The target was bacterial tyrosine--tRNA ligase, the enzyme that attaches tyrosine to its tRNA. The site was a largely hydrophobic surface of helices and loops, bordered by charged side chains.

Target sequence: MFFLMNLRQDLETRGFLNQFTDEKLFDMYNQGGQSFYVGYDPSADSLQLGNMCTIMAAVNLMKYGNKCFFLVGGATGMIGDPSGRDSERSFLSEEKLRSNEAKIHAQIKSFLTRLHDEFGVNFEFEMVNNYDFYKNMNFLQFLGEVGKYITVNYMAAKESVKKRLTDPDKSISYTEFSYMLIQGYDFCKLYQDKGVKLQLGGSDQWGNVTTGIEITRKKLDAEVYGLTIPLITDASGKKFGKSE

Starting minibinder, 94 residues: MSDKIFTLKDFIKLISKNEDKTLEDYKKERDELEKETNEKKKEYKELKKEYDDSDDDDEELEEKIEELKNGKGLDMYMYLIAKDMFLDYKEKKQ

Predicted complex (target, then binder):
Amino acid sequence: MFFLMNLRQDLETRGFLNQFTDEKLFDMYNQGGQSFYVGYDPSADSLQLGNMCTIMAAVNLMKYGNKCFFLVGGATGMIGDPSGRDSERSFLSEEKLRSNEAKIHAQIKSFLTRLHDEFGVNFEFEMVNNYDFYKNMNFLQFLGEVGKYITVNYMAAKESVKKRLTDPDKSISYTEFSYMLIQGYDFCKLYQDKGVKLQLGGSDQWGNVTTGIEITRKKLDAEVYGLTIPLITDASGKKFGKSE
Amino acid sequence: MSDKIFTLKDFIKLISKNEDKTLEDYKKERDELEKETNEKKKEYKELKKEYDDSDDDDEELEEKIEELKNGKGLDMYMYLIAKDMFLDYKEKKQ
């Protein structure tokens, strides 16, 4: 007897299910024919261990007949790290940033192609860069297209922002605030242009996911969904230190 | 005993610190996994050829192929990819 799990059971059994915005997403994505996206940071020339887990979770969505858009954050990479004064860590030339984007996309494509070539599994996916959403948008257009749909009060209520506003030794710059808006608007843009209704990410992305849902609802009067997986970002770093 | 599916718990275990292992030990583990994966790959290709050469709908053969494709084979290959990424990470840290 051949036993098939449904999408929700598959994600639960594998330990990929953390938070989600609405149970409706499971029936939708179990039936297939839907699109979703996962975002990646181009600050390095290769995927990190945490990114690997999101790819493995994406494989589980794709095997149910859904298309994945793998989004590299080319626009946000040009801004750099807005949370501090360390502009040296954000000083990537545009040439190097574009090179990193291409290398990350090639790595993802290589993984999925290997799965296809080795076992005949067909995945539908597309590589996208959010730089293309903003490259012809000036500052006034950004305020009109993005900024007016999210209030400062809404953003200030988010846990990470609230901590920085209430701690007298901390702050948040307009650059960092705009960075969060860009991450949220990416979802709205992908819904509008590609019909994407789901964002998949690590649990640290919940704020970005919910911001994107809010922008999409306010700007387009549309309902989109979010799904996160548990974080593993510190497991290898914290555990690979010197032994006792 | 039972077939192993790829889980987040297994990934964390695979990348967890083991102070008794060297980089060479990790490479040996990867090579053993690749050997096992290649055996499953060979099995898949043989079943696929048998199915493609068949004139009828062999439901038993389809089920075996699907189990390898979306079950044992896929999961085993995901472990191999995870191990390769971990080795790349370890080598960059050096």

At the outset, the binder's N-terminal loop and helix 1 lay against target Arg14, Phe16 and Ile232. Helices 2 and 3 reached target Glu118, Phe119 and Val121, while helix 4 ran across target Met52, Met56, Phe111 and Leu115. However plausible, all structures and binding effects described here were computed, not measured. Each trial was built on the best design so far, called the parent sequence.

Trial 1 was L8V+K41N. Leu8, in helix 1, shared a backbone hydrogen bond with target Arg14 and nestled among Phe16, Cys53, Pro230 and Ile232. Binder Lys41, in helix 2, formed a salt bridge with target Glu118 and touched Phe119. L8V+K41N vs. the parent sequence: predicted to be much weaker. No reliable binding arrangement emerged. Shortening both side chains may have cost hydrophobic burial and charge pairing, but their effects were not separated.

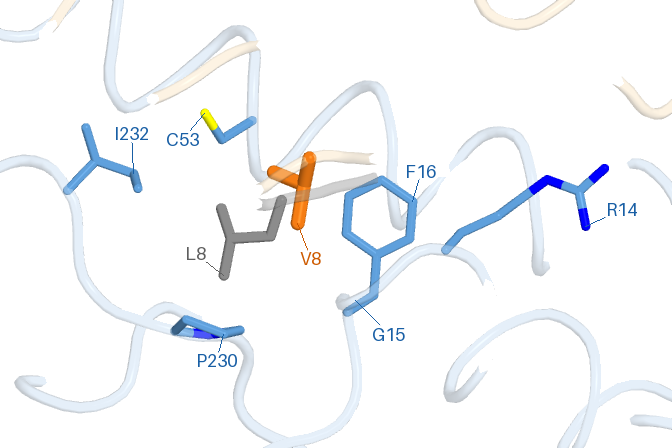
L8V, with the old side chain gray, the new one orange, and target residues including Arg14, Phe16 and Ile232 blue. Each close-up shows one of several predicted models, with close polar atoms joined by dashes; the discussion ignores those that don't recur across predictions.

Trial 2, E66L, replaced a helix 3 glutamate resting against target Phe2. According to the prediction, the variant bound about as well as the parent sequence. Leucine found no lasting contact, so its added hydrophobicity apparently went unused.

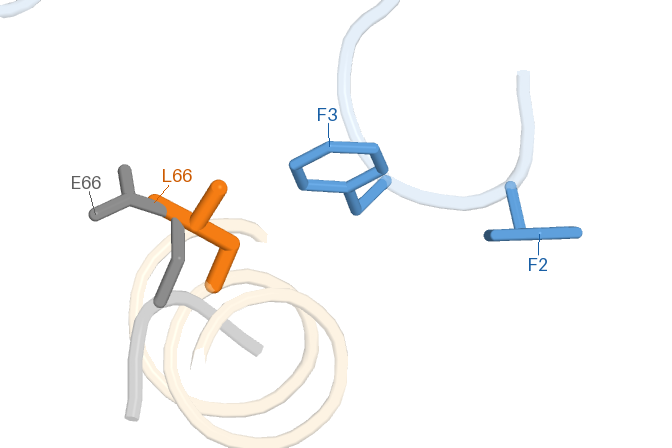
E66L beside target Phe2 and Phe3.

Trial 3, I12V, shortened a helix 1 residue touching target Ile232. Status of I12V: predicted affinity retained. Valine still reached Ile232, suggesting that the extra carbon was dispensable.

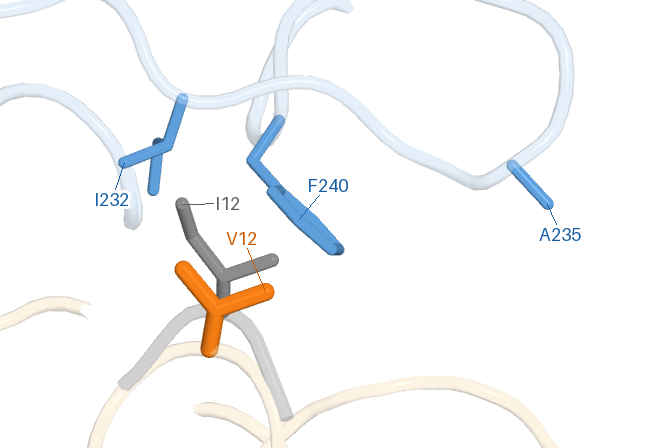
I12V with target Ile232, Ala235 and Phe240.

Trial 4, F86Y, added a hydroxyl to a helix 4 ring that grazed target Leu49. F86Y vs. the parent sequence: computed to be equivalent. Tyrosine settled against Leu49, and binder Leu74 and Met78 reached target Lys63 and Leu115, respectively, without evident benefit. The starting design remained the parent sequence.

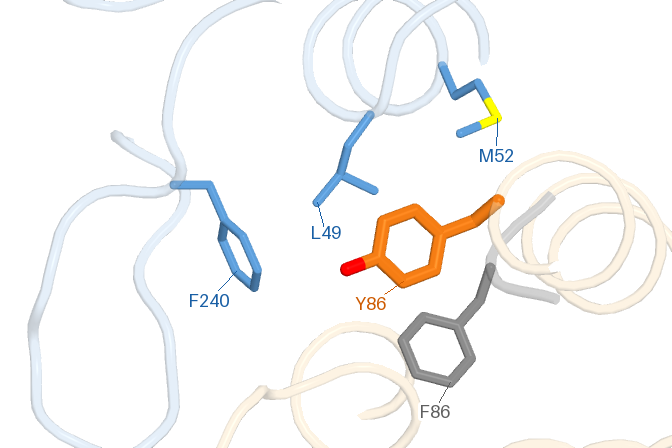
F86Y with target Leu49, Met52 and Phe240.

Trial 5, M78T, altered a helix 4 methionine lying against target Met56. According to the prediction, the variant bound worse than the parent sequence. Threonine touched target Met56 and Phe111, but binder Lys41 and Tyr77 lost their packing against target Phe119 and Arg114, respectively. A short, polar, branched residue probably suited both the helix and this hydrophobic patch poorly.

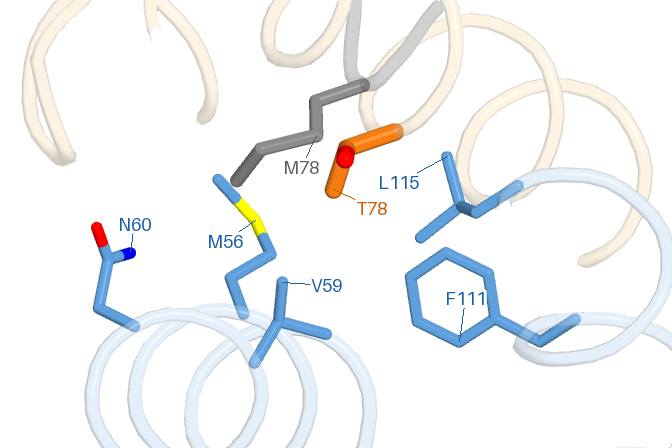
M78T among target Met56, Val59, Phe111 and Leu115.

Trial 6, N70Y, replaced a helix 3 asparagine that only brushed target Lys63 and Val121. Status of N70Y: predicted affinity improved over the parent sequence. Tyrosine engaged both residues and target Phe3, while binder Lys69 gained contact with target Gly120. The larger ring likely covered nonpolar surface that asparagine could scarcely reach. N70Y was carried forward.

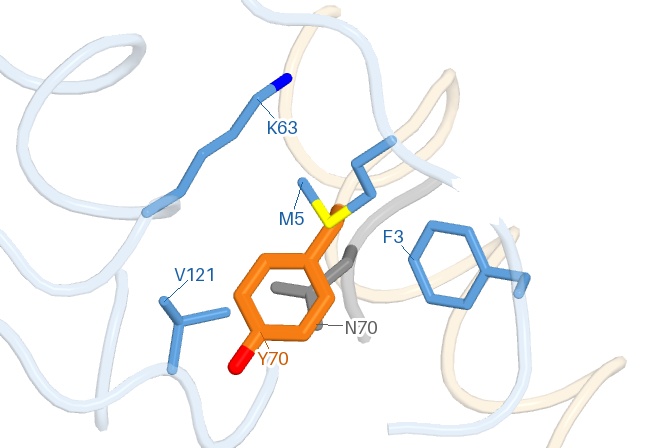
N70Y with target Phe3, Met5, Lys63 and Val121.

Trial 7 was Y26L+F86Y, in helices 2 and 4, where neither residue held a persistent target contact in the new parent sequence. Y26L+F86Y vs. that sequence: predicted to be equivalent. Binder Leu26 stayed off the interface, Tyr86 met target Leu49, and binder Tyr89 met target Phe240. Neither change was kept.

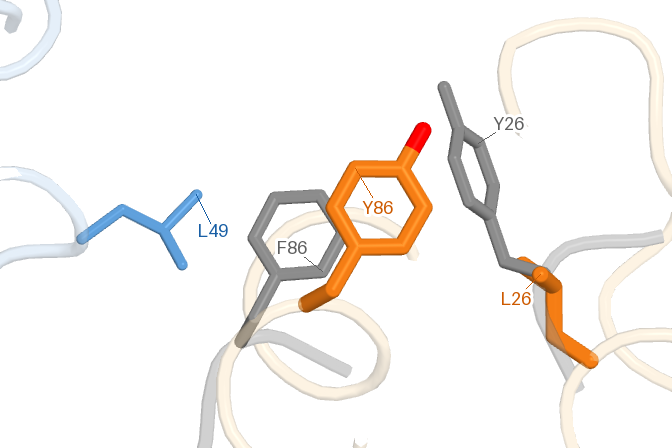
Y26L+F86Y, shown with target Leu49.

Trial 8, K17F+E59M, made a loop lysine and a helix 3 glutamate hydrophobic; neither had consistently touched the target. According to the prediction, the variant bound much like the parent sequence, which was retained. Binder Phe11 lost contact with target Leu49. Neither replacement engaged the target, which probably explained the unchanged outcome.

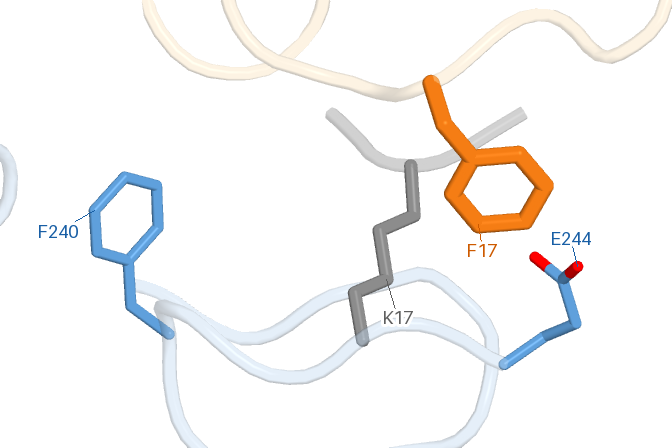
K17F with target Phe240 and Glu244.

Trial 9 was Y79F+M85G, both in helix 4. Tyr79 had no regular partner, while Met85 leaned on target Met52. Status of Y79F+M85G: predicted affinity diminished. Phe79 reached target Met56, but binder Gly85 made no lasting contact and Phe11 left target Leu49. Glycine removes side-chain packing and tends to loosen helices, a plausible cause, though it was not tested alone.

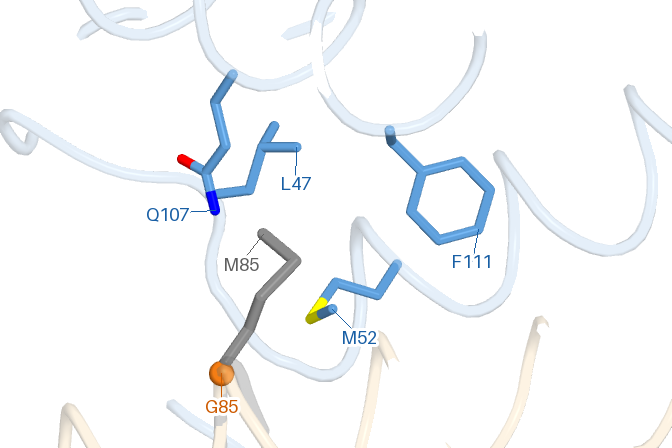
M85G with target Leu47, Met52, Gln107 and Phe111.

Trial 10, I81D+Y89E, put two acids into helix 4. Ile81 had touched target Phe111, and binder Tyr89 had hydrogen-bonded to target Glu244. I81D+Y89E vs. the parent sequence: predicted to be stronger. Asp81 kept the Phe111 contact and added a salt bridge to target Arg114, whereas binder Glu89 merely skimmed target Gln48. Binder Tyr70 also gained a backbone hydrogen bond with target Arg14, and binder Leu74 reached target Phe119, although helix 1 lost some packing. Charge pairing at the edge of the hydrophobic patch offered a likely explanation, but neither change was isolated. Both were carried forward.

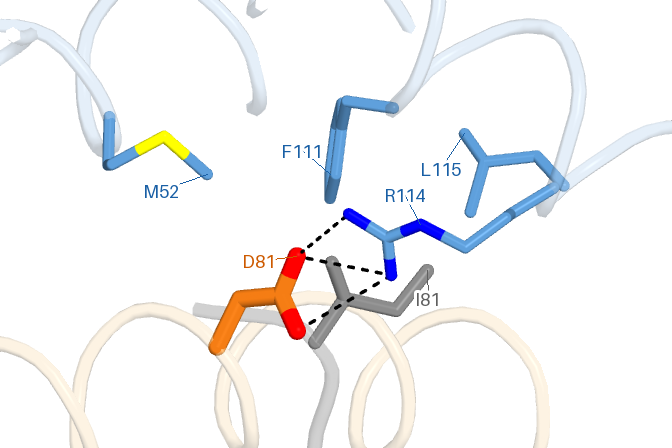
I81D with target Met52, Phe111, Arg114 and Leu115.

Trial 11 was M85F+F86Y. Met85 now lay among target Leu47, Gln48, Leu49 and Met52, while binder Phe86 had no stable partner. According to the prediction, the variant bound far worse than the parent sequence. Both new rings touched only Leu49, and the binder's hydrogen bonds from Tyr70 to target Arg14 and from Tyr77 to target Arg114 disappeared. A rigid ring may have fitted poorly where methionine could bend, though the pair left the cause open.

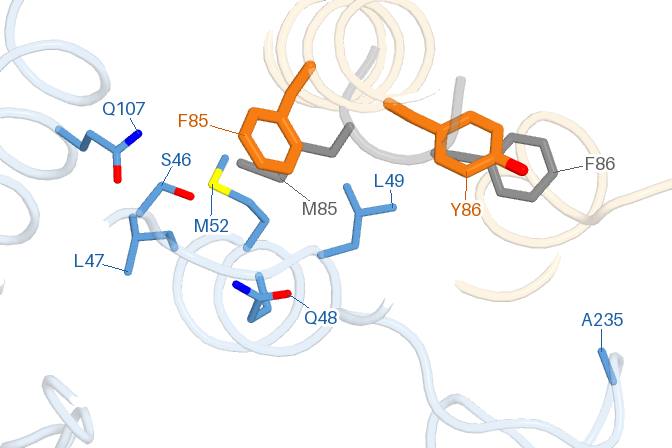
M85F+F86Y with target Leu47, Gln48, Leu49 and Met52.

Trial 12, A82L+F86Y, enlarged a helix 4 alanine just within reach of target Leu49 and Met56, and again altered the binder's unengaged Phe86. Status of A82L+F86Y: predicted affinity diminished versus the parent sequence. Leucine pressed against target Met52 and Met56, and tyrosine against Leu49. These added contacts did not explain the decline.

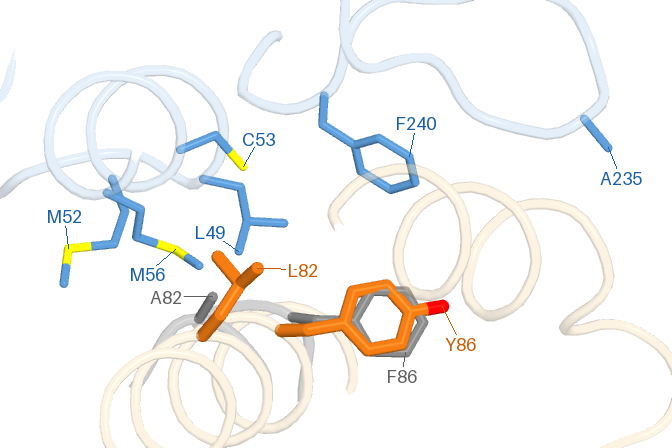
A82L+F86Y with target Leu49, Met52, Cys53 and Met56.

Trial 13 applied F86Y alone to the current parent sequence, in which Phe86 made no sustained target contact. F86Y vs. that sequence: predicted to be much weaker. The variant could not be placed on the target with confidence, leaving no contacts to explain the loss. Its neutrality in earlier backgrounds had not transferred to this one.

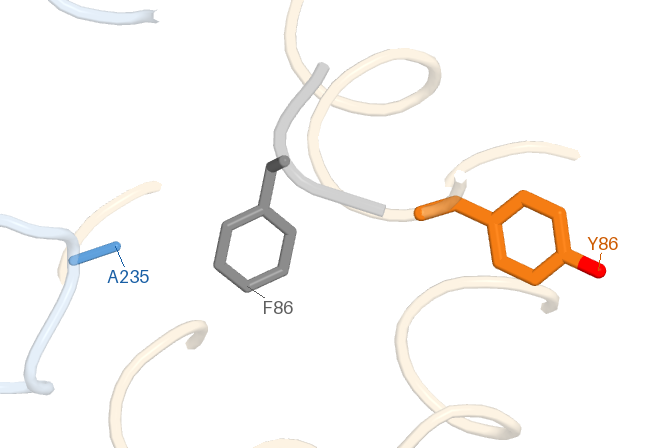
F86Y laid onto the parent sequence's pose, with target Ala235.

Trial 14, M85F, altered only the methionine cradled by target Leu47, Gln48, Leu49 and Met52. According to the prediction, the variant bound far worse than the parent sequence. Phenylalanine kept Leu47 and Leu49 but lost Gln48 and Met52. Distant contacts also went, including binder Leu8 with target Ile232 and binder Leu74 with target Phe119. This change alone sufficed for a large loss, perhaps because the ring shifted how the whole binder sat.

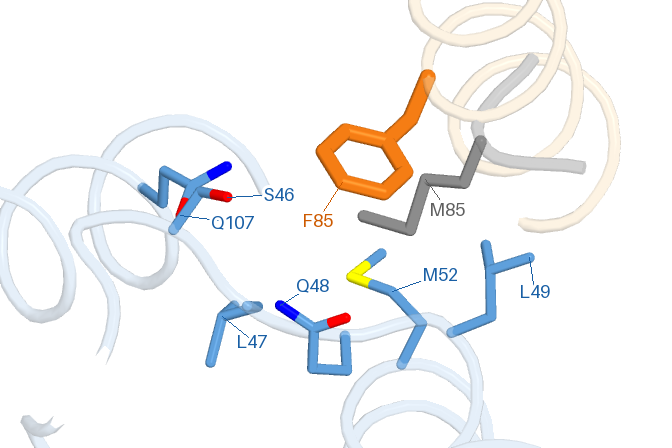
M85F with target Leu47, Gln48, Leu49 and Met52.

Trial 15 was I12K+A82L. Ile12 by now had no dependable contact, and Ala82 lightly touched target Leu49 and Met56. Status of I12K+A82L: predicted affinity diminished. Lysine hydrogen-bonded to the backbone of target Leu231, and leucine met target Leu49, Met52, Cys53 and Met56. However, binder Tyr77 lost its hydrogen bond to target Arg114, and binder Met85 left target Leu47. Extra bulk may have displaced helix 4, but A82L was never tested alone.

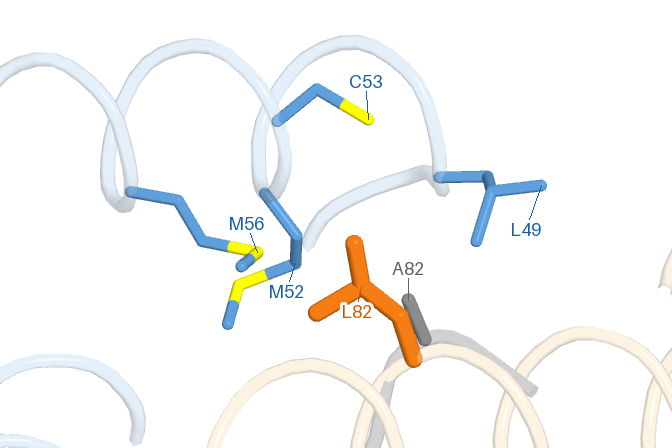
A82L among target Leu49, Met52, Cys53 and Met56.

Trial 16, Y79I, replaced a helix 4 ring that now rested on target Met56. Y79I vs. the parent sequence: computed to be much weaker. Isoleucine did not hold that contact. Helix 1 gained some packing, but binder Tyr70 and Tyr77 lost their hydrogen bonds to the target, and binder Leu74 left target Phe119. The shorter, branched side chain may have supported the helix's position less well.

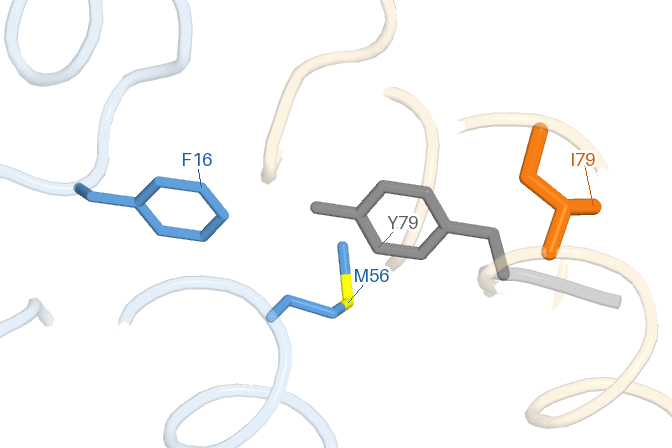
Y79I beside target Phe16 and Met56.

Trial 17, M78W, enlarged the methionine now surrounded by target Met56, Val59, Phe111 and Leu115. According to the prediction, the variant bound far worse than the parent sequence. Tryptophan hydrogen-bonded to the backbone of target Met52 and reached Ile55, but gave up Val59. Binder Lys41 left target Phe119, and binder Tyr77 lost its hydrogen bond to target Arg114. Together with M78T, this suggested a pocket suited to a flexible, nonpolar side chain of intermediate size.

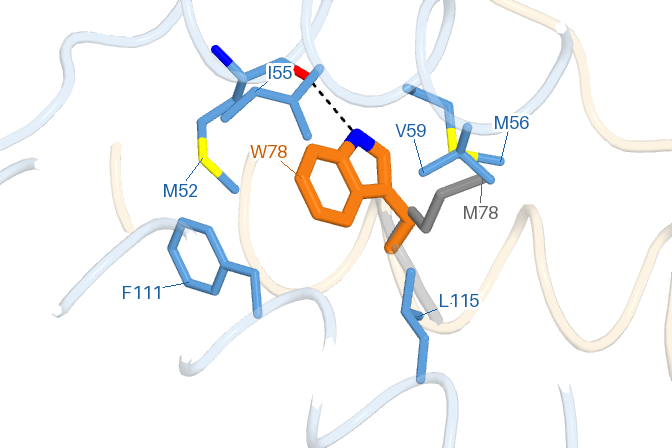
M78W among target Met52, Ile55, Met56, Val59, Phe111 and Leu115.

The best design overall came from trial 10 and carried N70Y+I81D+Y89E. It was predicted to bind far better than the starting design, with a confidently modelled interface.

Final sequence: MSDKIFTLKDFIKLISKNEDKTLEDYKKERDELEKETNEKKKEYKELKKEYDDSDDDDEELEEKIEELKYGKGLDMYMYLDAKDMFLDEKEKKQ

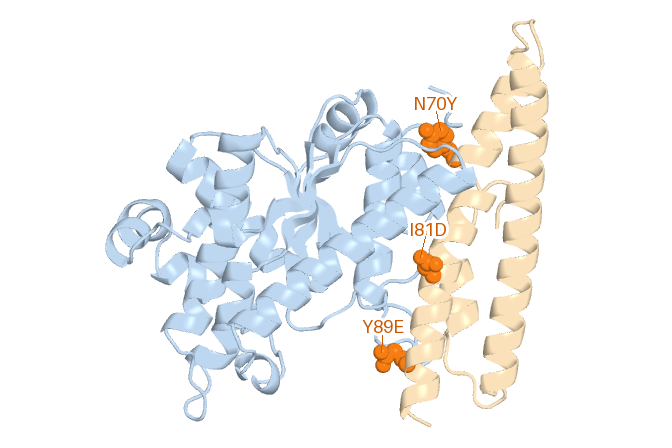
The final complex, with the target pale blue, the binder pale orange, and the side chains of N70Y+I81D+Y89E as orange spheres.

Overall, the predictions favored flexible methionines at binder positions 78 and 85, the first against target Met56, Val59, Phe111 and Leu115, the second against target Leu47 to Leu49 and Met52. They also favored aromatic rings at binder position 70, by target Lys63 and Val121, and at position 79, by target Met56. Acids at binder positions 81 and 89 were favored as a pair, with Asp81 meeting target Arg114. Binder Leu8 and Lys41 appeared worth preserving, though they were only tested together. So did binder Tyr77, never itself changed, whose hydrogen bond to target Arg114 vanished in several variants predicted to be weaker.

The predictions argued against threonine or tryptophan at binder position 78, isoleucine at 79, phenylalanine at 85 and, in the final background, tyrosine at 86. Glycine at 85 and leucine at 82 were suspect only from paired changes. Hydrophobic replacements away from the interface brought no predicted benefit, and new local contacts were a poor guide when established ones were lost elsewhere.